Side-chain swaps in a minibinder against an actinomycete hotdog domain protein

The target, an A-factor biosynthesis hotdog domain-containing protein from Actinomycetes: MLHESAGAAADRRRSSRSRPEGEGEGGDLRHVILVADRFAQFADGEQVLTVSECTALAAAGKAEPADGEWMLHLGQGIERSDLDALLDDGATKKGSGMRLAAPGLPLSRPVRPPVVHKHRAENVLLADFRNFSATHCAAGLRIHRDNEHLLDHHATRHVPGMLIVEAMRQICTAQFETSHRPGSPSEYAGIWHRIDISFDSFLFPLHAEVHSVITEFDEARKSSLRFRTTTSARQNGGVVARAEIEYSMVKQERIDLLEHRKAAGAVQSQLAGPQGL

The starting binder, a 94-residue miniprotein: SDEDDFFTEEEYALMEFLDNLDDIADVAYARLAEDPDDEEAQLALFLIKKMKKYIYYGNIAATYYYWKLLAKNNGDLITPEVYRNIEEFFRKRL

Computed backbone of the complex, before any changes:
Amino acid sequence: MLHESAGAAADRRRSSRSRPEGEGEGGDLRHVILVADRFAQFADGEQVLTVSECTALAAAGKAEPADGEWMLHLGQGIERSDLDALLDDGATKKGSGMRLAAPGLPLSRPVRPPVVHKHRAENVLLADFRNFSATHCAAGLRIHRDNEHLLDHHATRHVPGMLIVEAMRQICTAQFETSHRPGSPSEYAGIWHRIDISFDSFLFPLHAEVHSVITEFDEARKSSLRFRTTTSARQNGGVVARAEIEYSMVKQERIDLLEHRKAAGAVQSQLAGPQGL
Amino acid sequence: SDEDDFFTEEEYALMEFLDNLDDIADVAYARLAEDPDDEEAQLALFLIKKMKKYIYYGNIAATYYYWKLLAKNNGDLITPEVYRNIEEFFRKRL
Repeated sequence: MLHESAGAAADRRRSSRSRPEGEGEGGDLRHVILVADRFAQFADGEQVLTVSECTALAAAGKAEPADGEWMLHLGQGIERSDLDALLDDGATKKGSGMRLAAPGLPLSRPVRPPVVHKHRAENVLLADFRNFSATHCAAGLRIHRDNEHLLDHHATRHVPGMLIVEAMRQICTAQFETSHRPGSPSEYAGIWHRIDISFDSFLFPLHAEVHSVITEFDEARKSSLRFRTTTSARQNGGVVARAEIEYSMVKQERIDLLEHRKAAGAVQSQLAGPQGL
Repeated sequence: SDEDDFFTEEEYALMEFLDNLDDIADVAYARLAEDPDDEEAQLALFLIKKMKKYIYYGNIAATYYYWKLLAKNNGDLITPEVYRNIEEFFRKRL
């Protein structure tokens, strides 16, 4: 089931001060997309504001009577704590005329970190995960403002391509953990054999989705399950990136053994190679 | 194909060997679920743990020693197919 576009709310205001107060014509609406400060390069100061910009305007509006209402639409990087700091009750800012679009609609629900083989909630890139079938799943792209792909990356208007690759890895992992994991107490590790990706368009820090379709599944070996998937990142009804991914999910205890032997071999090769003159 | 895989044929053989040991362990666990005091099932799990330890260190001879004890003392937990697969693993490596 595809997500409805979050961009359906158009800004219909032509002027921020088109009418005097006192007649109920203060019903002019300004639609604004709110993004984390991390996405400042994407914020235009008019239709897209950072949390800091919005906070400053709310403070100024508290000192002046509101002459219209602002409907805040959530872009990427917004967490509940940002809204708690910006809004008095998580929905409205007293005296400023700001409110969340569709009040009562909760923030997206991030996938739990273990489901995507992560430890930190900031590095989970998926929310509202859904299985449509045994082979097809989707999730919303969810980018925490402190995601490590963002912290040490050049600031641009678009989302970094390697973050999209990680989101694709995460949806494959979630698909395994929710629908294909054998009934076993063992943990599994991903071994990523091939990723063949194309970036067809920029992805912006707005609503987006990731989809995964399993095209091959080999369970002949109980402790090493093999997958091939077609994944896509989608925004505003278009595919912005697509990949063919081959990976195995291997019982952790098998990886521990094999990795130990391979590591020992690699060390011995290093010591015997260039220094063995 | 398997020759181009991330894991070698020897590594896949080791995974399959350990999967065969887990098949035996699963039978032992099912018996312990019905009778926690099943000493034969407890012994099987202990011997399997020893085999896993020595195979981890690459000690095929010690692994084989515990295999022969497992086969001798716990043969009713071992299917003919699992027995044959494990014997073939050792035949190629002893």

The site spans a target helix from Glu253 to Lys262, strands bearing Ile191, His193, Ser224, Arg226, Val250 and Lys251, and a loop holding Arg221 and Ser223. The binder meets it with its N-terminal loop and first two helices. Every structure and every verdict on binding here is computed, not measured. All swaps are in the binder, and each candidate is built from and compared with the running best, initially the starting design.

Candidate 1. Y56F leaves predicted binding neither stronger nor weaker. At this helix 2 position, Phe rests on the target's Leu257 and His260 just as Tyr does, so the hydroxyl seems to add little. Tyr56 stays.

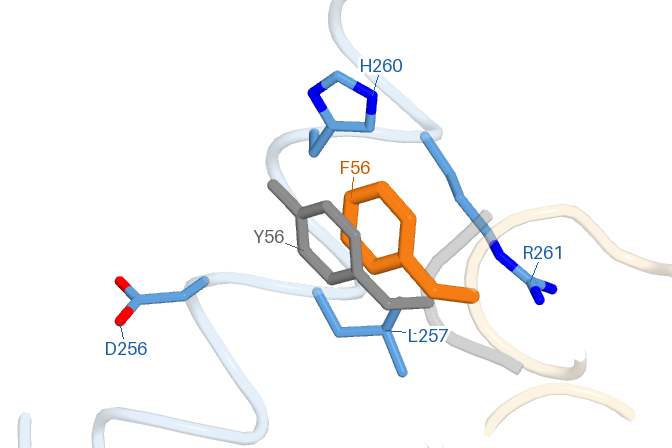
Y56F near the target's Asp256, Leu257, His260 and Arg261, with the old side chain gray, the new one orange and target residues blue. Throughout, dashed lines are the polar contacts of just the one model drawn; the text counts only contacts that most of the models share.

Candidate 2. The predicted effect of Y12W with L18Y, both in helix 1, is favorable. Trp12 keeps the contact with the target's Arg221 and adds Ser224. Where Leu18 lies against the target's Arg254 alone, Tyr18 also covers Glu253 and Leu257. The binder's Ile55 loses a backbone hydrogen bond, but Leu14 and Lys52 gain packing. Broader rings plausibly bury more surface, though the pair shares the credit. This becomes the running best.

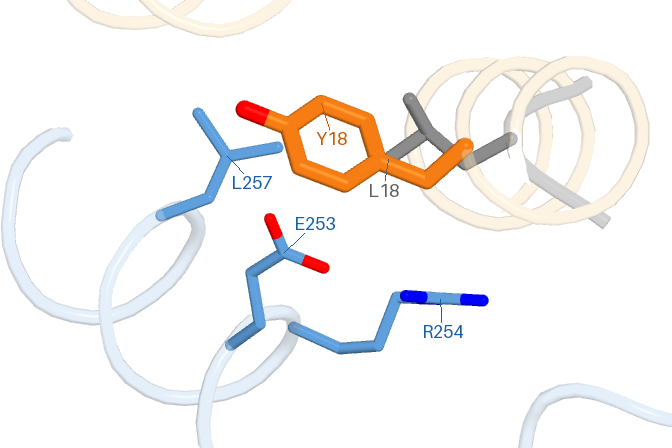
L18Y beside the target's Glu253, Arg254 and Leu257.

Candidate 3. The variant with L14I and D22S is expected to bind far worse. Beforehand, in helix 1, Leu14 leans on the target's Arg261 and Asp22 forms salt bridges with Lys251 and Arg254. The variant has no reliable pose, so the lost charge and the altered branching both remain suspects. Neither swap is kept.

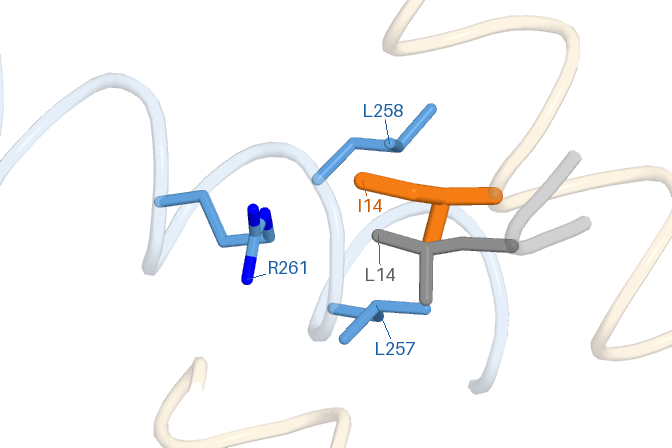
L14I beside the target's Leu257, Leu258 and Arg261.

Candidate 4. E3G leaves modelled binding about where it is. Glu3, in the N-terminal loop, only grazes the target's Arg226, and Gly3 only grazes that residue and His193. There is apparently little to lose here. Glu3 stays.

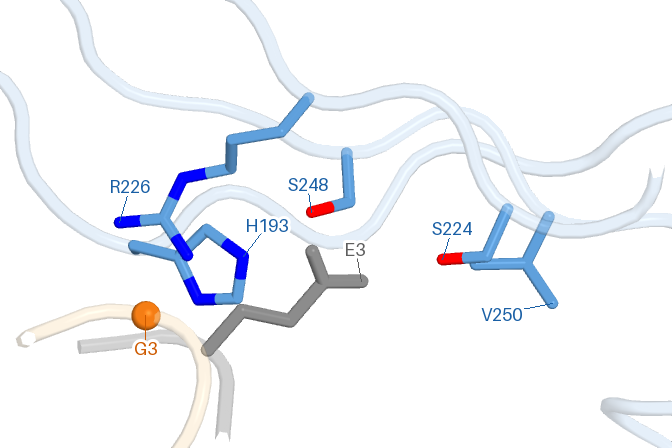
E3G near the target's His193, Ser224, Arg226, Ser248 and Val250.

Candidate 5. The computed effect of I55F is favorable. Ile55, in helix 2, hardly reaches the target's Leu257 and Arg261, whereas Phe55 settles against Leu257. The longer side chain probably closes a gap over this nonpolar spot. This becomes the running best.

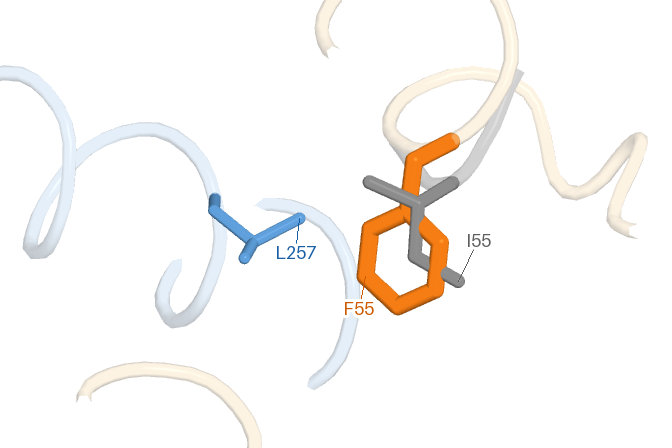
I55F beside the target's Leu257.

Candidate 6. The variant with D2E and Y18K is predicted to bind far worse, and no trustworthy pose emerges. Asp2, in the N-terminal loop, had a backbone hydrogen bond to the target's Arg226 and a salt bridge to Arg228. Lys18 gives up the ring that covered the target's Glu253, Arg254 and Leu257 and would put a positive charge near Arg254. That looks the harsher change, but it is not isolated. Both are dropped.

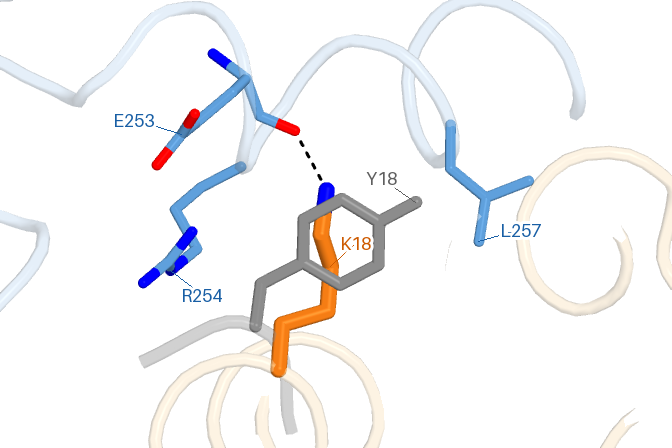
Y18K beside the target's Glu253, Arg254 and Leu257.

Candidate 7. E11Q with Y18Q renders the binder far less potent in the prediction. Gln11, in helix 1, still touches the target's Leu258 but cannot form the salt bridge to Lys262. Gln18 packs against Arg254 and makes a backbone hydrogen bond to it, but leaves Glu253 and Leu257. The binder's Leu14 loses packing too. The new hydrogen bond seems poor compensation, and both swaps are dropped.

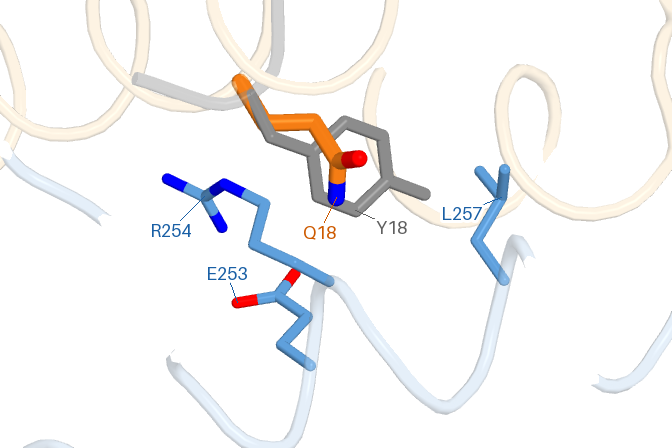
Y18Q beside the target's Glu253, Arg254 and Leu257.

Candidate 8. The modelled effect of F6V with Y18E is strongly detrimental. Val6, in the N-terminal loop, meets the target's Ile191 and His193 as Phe6 does, with a smaller side chain. Glu18 gains a salt bridge to Arg254, but abandons Leu257 and sits near the like charge of Glu253. A new ion pair apparently cannot make up for the two rings removed. The running best stands.

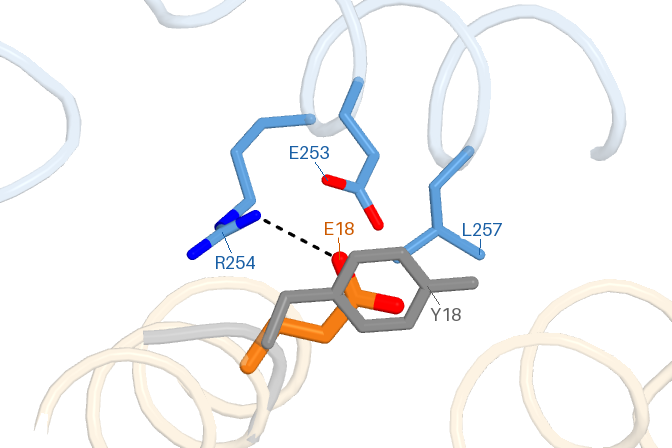
Y18E beside the target's Glu253, Arg254 and Leu257.

Candidate 9. The variant with Y18W and Y56V is expected to bind far worse, and cannot be placed on the target with any certainty. Both original tyrosines touch the target's Leu257, with Tyr56 also on His260. Trp may be too bulky at 18, or Val too short at 56. Both tyrosines stay.

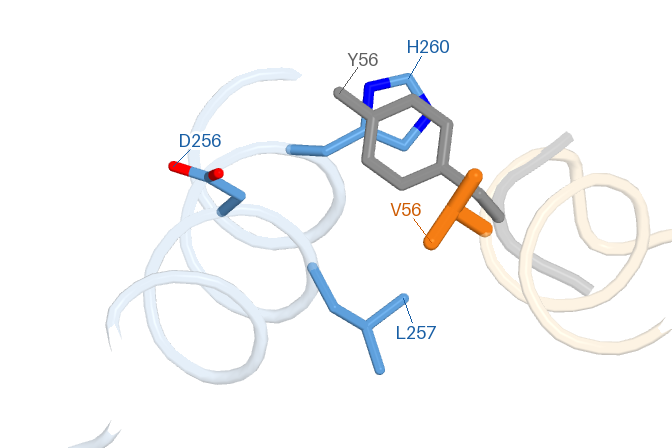
Y56V, laid onto the earlier design's pose, near the target's Asp256, Leu257 and His260.

Candidate 10. E10W renders predicted binding far weaker. Glu10, in helix 1, has no lasting contact, and Trp10 merely brushes the target's Arg261. The binder's Tyr56 gains contacts, but Leu14 leaves Arg261, Tyr18 leaves Glu253, and Asp22 loses its salt bridge to Lys251. The bulky ring may shift the binder, and removing an acid near a basic surface may also cost something. Glu10 stays.

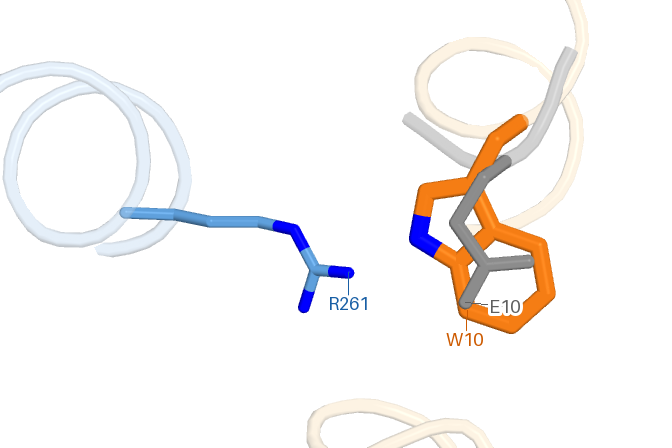
E10W beside the target's Arg261.

Candidate 11. The computed effect of D2S with W12Y is neutral. Ser2 gives up the contacts of Asp2, including the salt bridge to the target's Arg228, while the binder's Asp5 picks up one to Arg226. Tyr12 holds the target's Arg221 but not Ser224. Undoing Y12W so cheaply suggests that Tyr18 supplies most of the gain in candidate 2. The running best is unchanged.

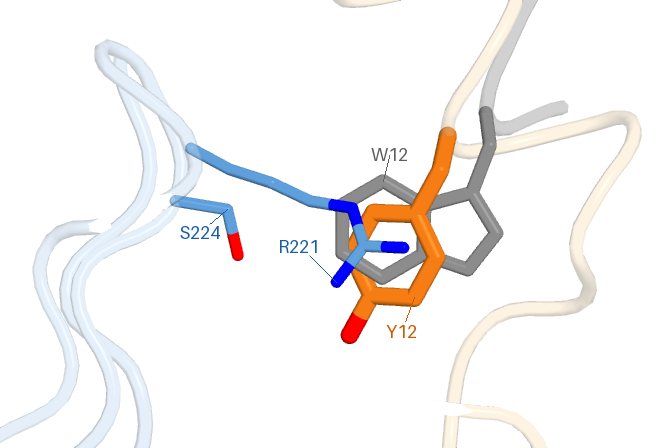
W12Y beside the target's Arg221 and Ser224.

Candidate 12. The variant with E11D and G58N is predicted to bind better. Asp11 keeps both the packing on the target's Leu258 and the salt bridge to Lys262. Asn58, in the loop after helix 2, lies against Arg261, where Gly had no stable contact. The binder's Met15 and Phe55 gain backbone hydrogen bonds, while Leu14 leaves Arg261. Either swap could be responsible, and both enter the running best.

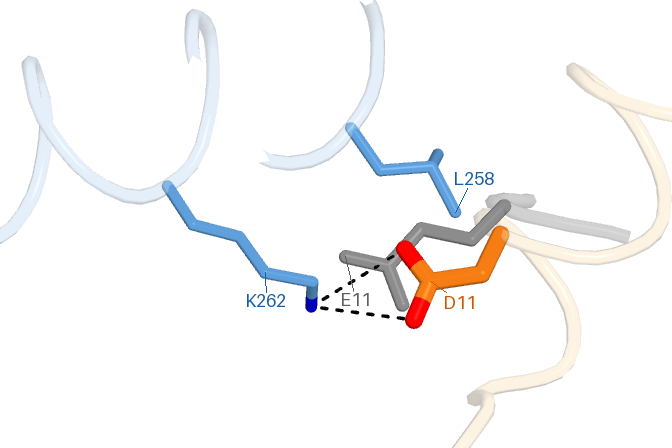
E11D beside the target's Leu258 and Lys262.

Candidate 13. F7T with E16D renders modelled binding weaker. Phe7, in the N-terminal loop, covers the target's Val250, Ile255 and Leu258, and the small, polar Thr7 holds none of them. Asp16, in helix 1, keeps the salt bridge to Arg221 but loses the packing against it. Uncovering the nonpolar patch is the likelier cost. Neither is kept.

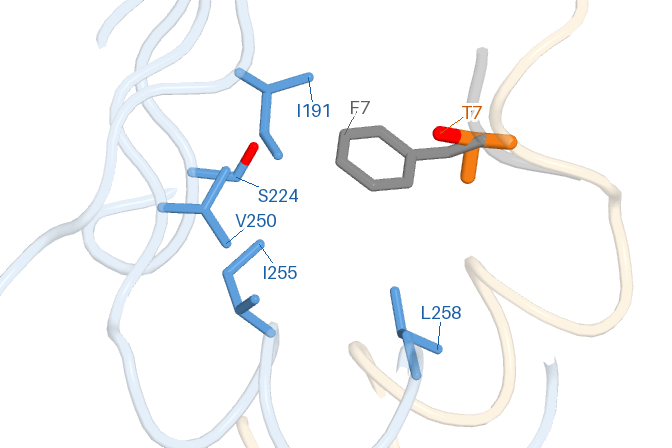
F7T near the target's Ile191, Ser224, Val250, Ile255 and Leu258.

Candidate 14. The predicted effect of K52F is detrimental. Lys52, in helix 2, lies along the target's Glu253 and forms a salt bridge with it, while Phe52 finds no lasting partner. The ion pair seems worth having despite the nearby positive charge of Arg254. Lys52 stays.

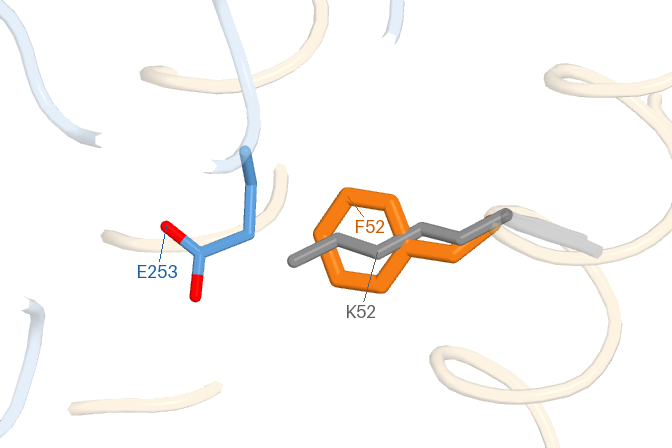
K52F beside the target's Glu253.

Candidate 15. The variant with F7L and E16L is expected to bind worse. Leu7 only grazes the target's Leu258, and the binder's Phe6 slips off His193. Leu16 packs against Arg221 without the salt bridge. Position 7 appears to need reach as well as nonpolar character, though the lost charge may contribute. Both are dropped.

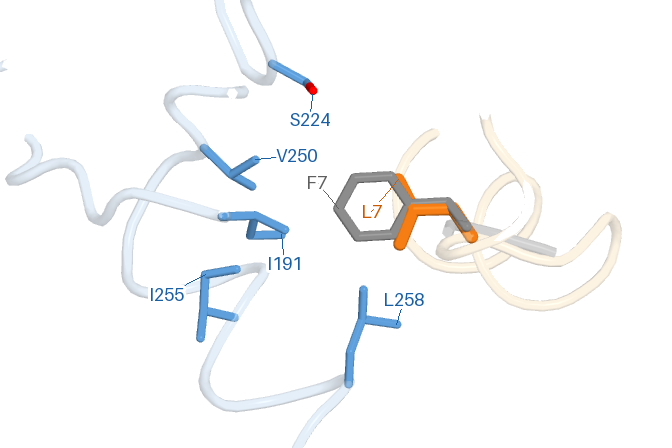
F7L near the target's Ile191, Ser224, Val250, Ile255 and Leu258.

Candidate 16. D22N with K52L renders computed binding far weaker, leaving no credible pose. The swaps neutralize the binder's partners for the target's Lys251, Arg254 and Glu253. Together with candidates 3 and 14, this suggests that the charge network matters. The running best stands.

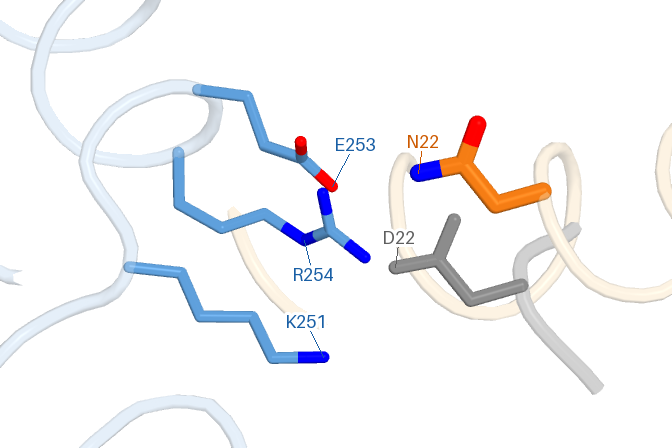
D22N beside the target's Lys251, Glu253 and Arg254.

Candidate 17. The modelled effect of Y18W with N74A is strongly detrimental. Position 74, in helix 3, stays clear of the target with either residue. Trp18 touches the target's Glu253, Arg254 and Leu257 as Tyr does, and adds a hydrogen bond to Glu253. However, the binder's Asp22 loses its salt bridge to Lys251 and Lys52 its packing on Glu253. The larger ring may crowd these neighbors, though the contacts do not fully explain so large a drop. Both are dropped.

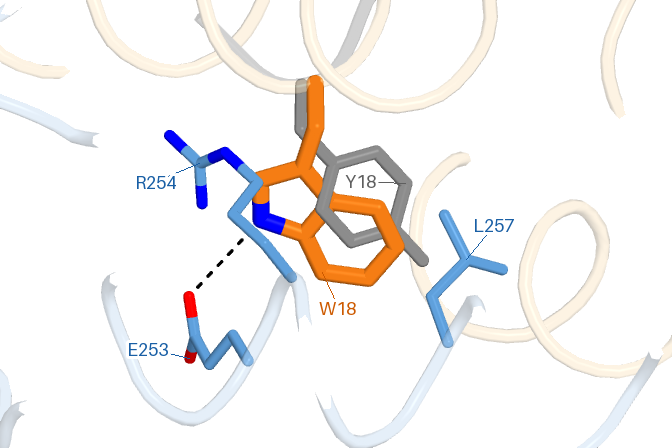
Y18W beside the target's Glu253, Arg254 and Leu257.

The overall best is candidate 12, which carries E11D, Y12W, L18Y, I55F and G58N. It has a confidently modelled interface and is predicted to bind far better than the start.

Its sequence: SDEDDFFTEEDWALMEFYDNLDDIADVAYARLAEDPDDEEAQLALFLIKKMKKYFYYNNIAATYYYWKLLAKNNGDLITPEVYRNIEEFFRKRL

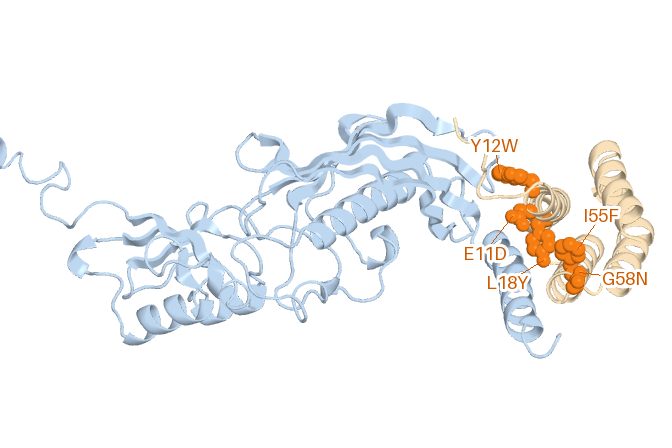
The final complex, with the target pale blue, the binder pale orange and the side chains that differ from the start as orange spheres.

The predictions favor aromatic rings over the target's nonpolar spots. The binder's Tyr18, Phe55 and Tyr56 gather on the target's Leu257, Phe7 covers Val250, Ile255 and Leu258, and Phe6 sits on Ile191 and His193. The binder's Leu14 and Met15 add packing on Leu258. Position 18 looks the most selective, since every candidate replacing its Tyr is predicted to bind far worse, although each also carries a second swap. Tyr or Phe appears to serve at 56, and Trp or Tyr at 12.

Around this packing, the predictions favor matching charges: binder acids at 11, 16, 19 and 22 facing the target's Lys262, Arg221, Arg254 and Lys251, and Lys52 facing Glu253. The best design also sets Asn58 against the target's Arg261, while binder positions 2 and 3 seem tolerant. The predictions argue against shrinking Phe7, neutralizing Asp22 or Lys52, trading Tyr18 for a polar chain or a larger ring, and placing Trp at 10.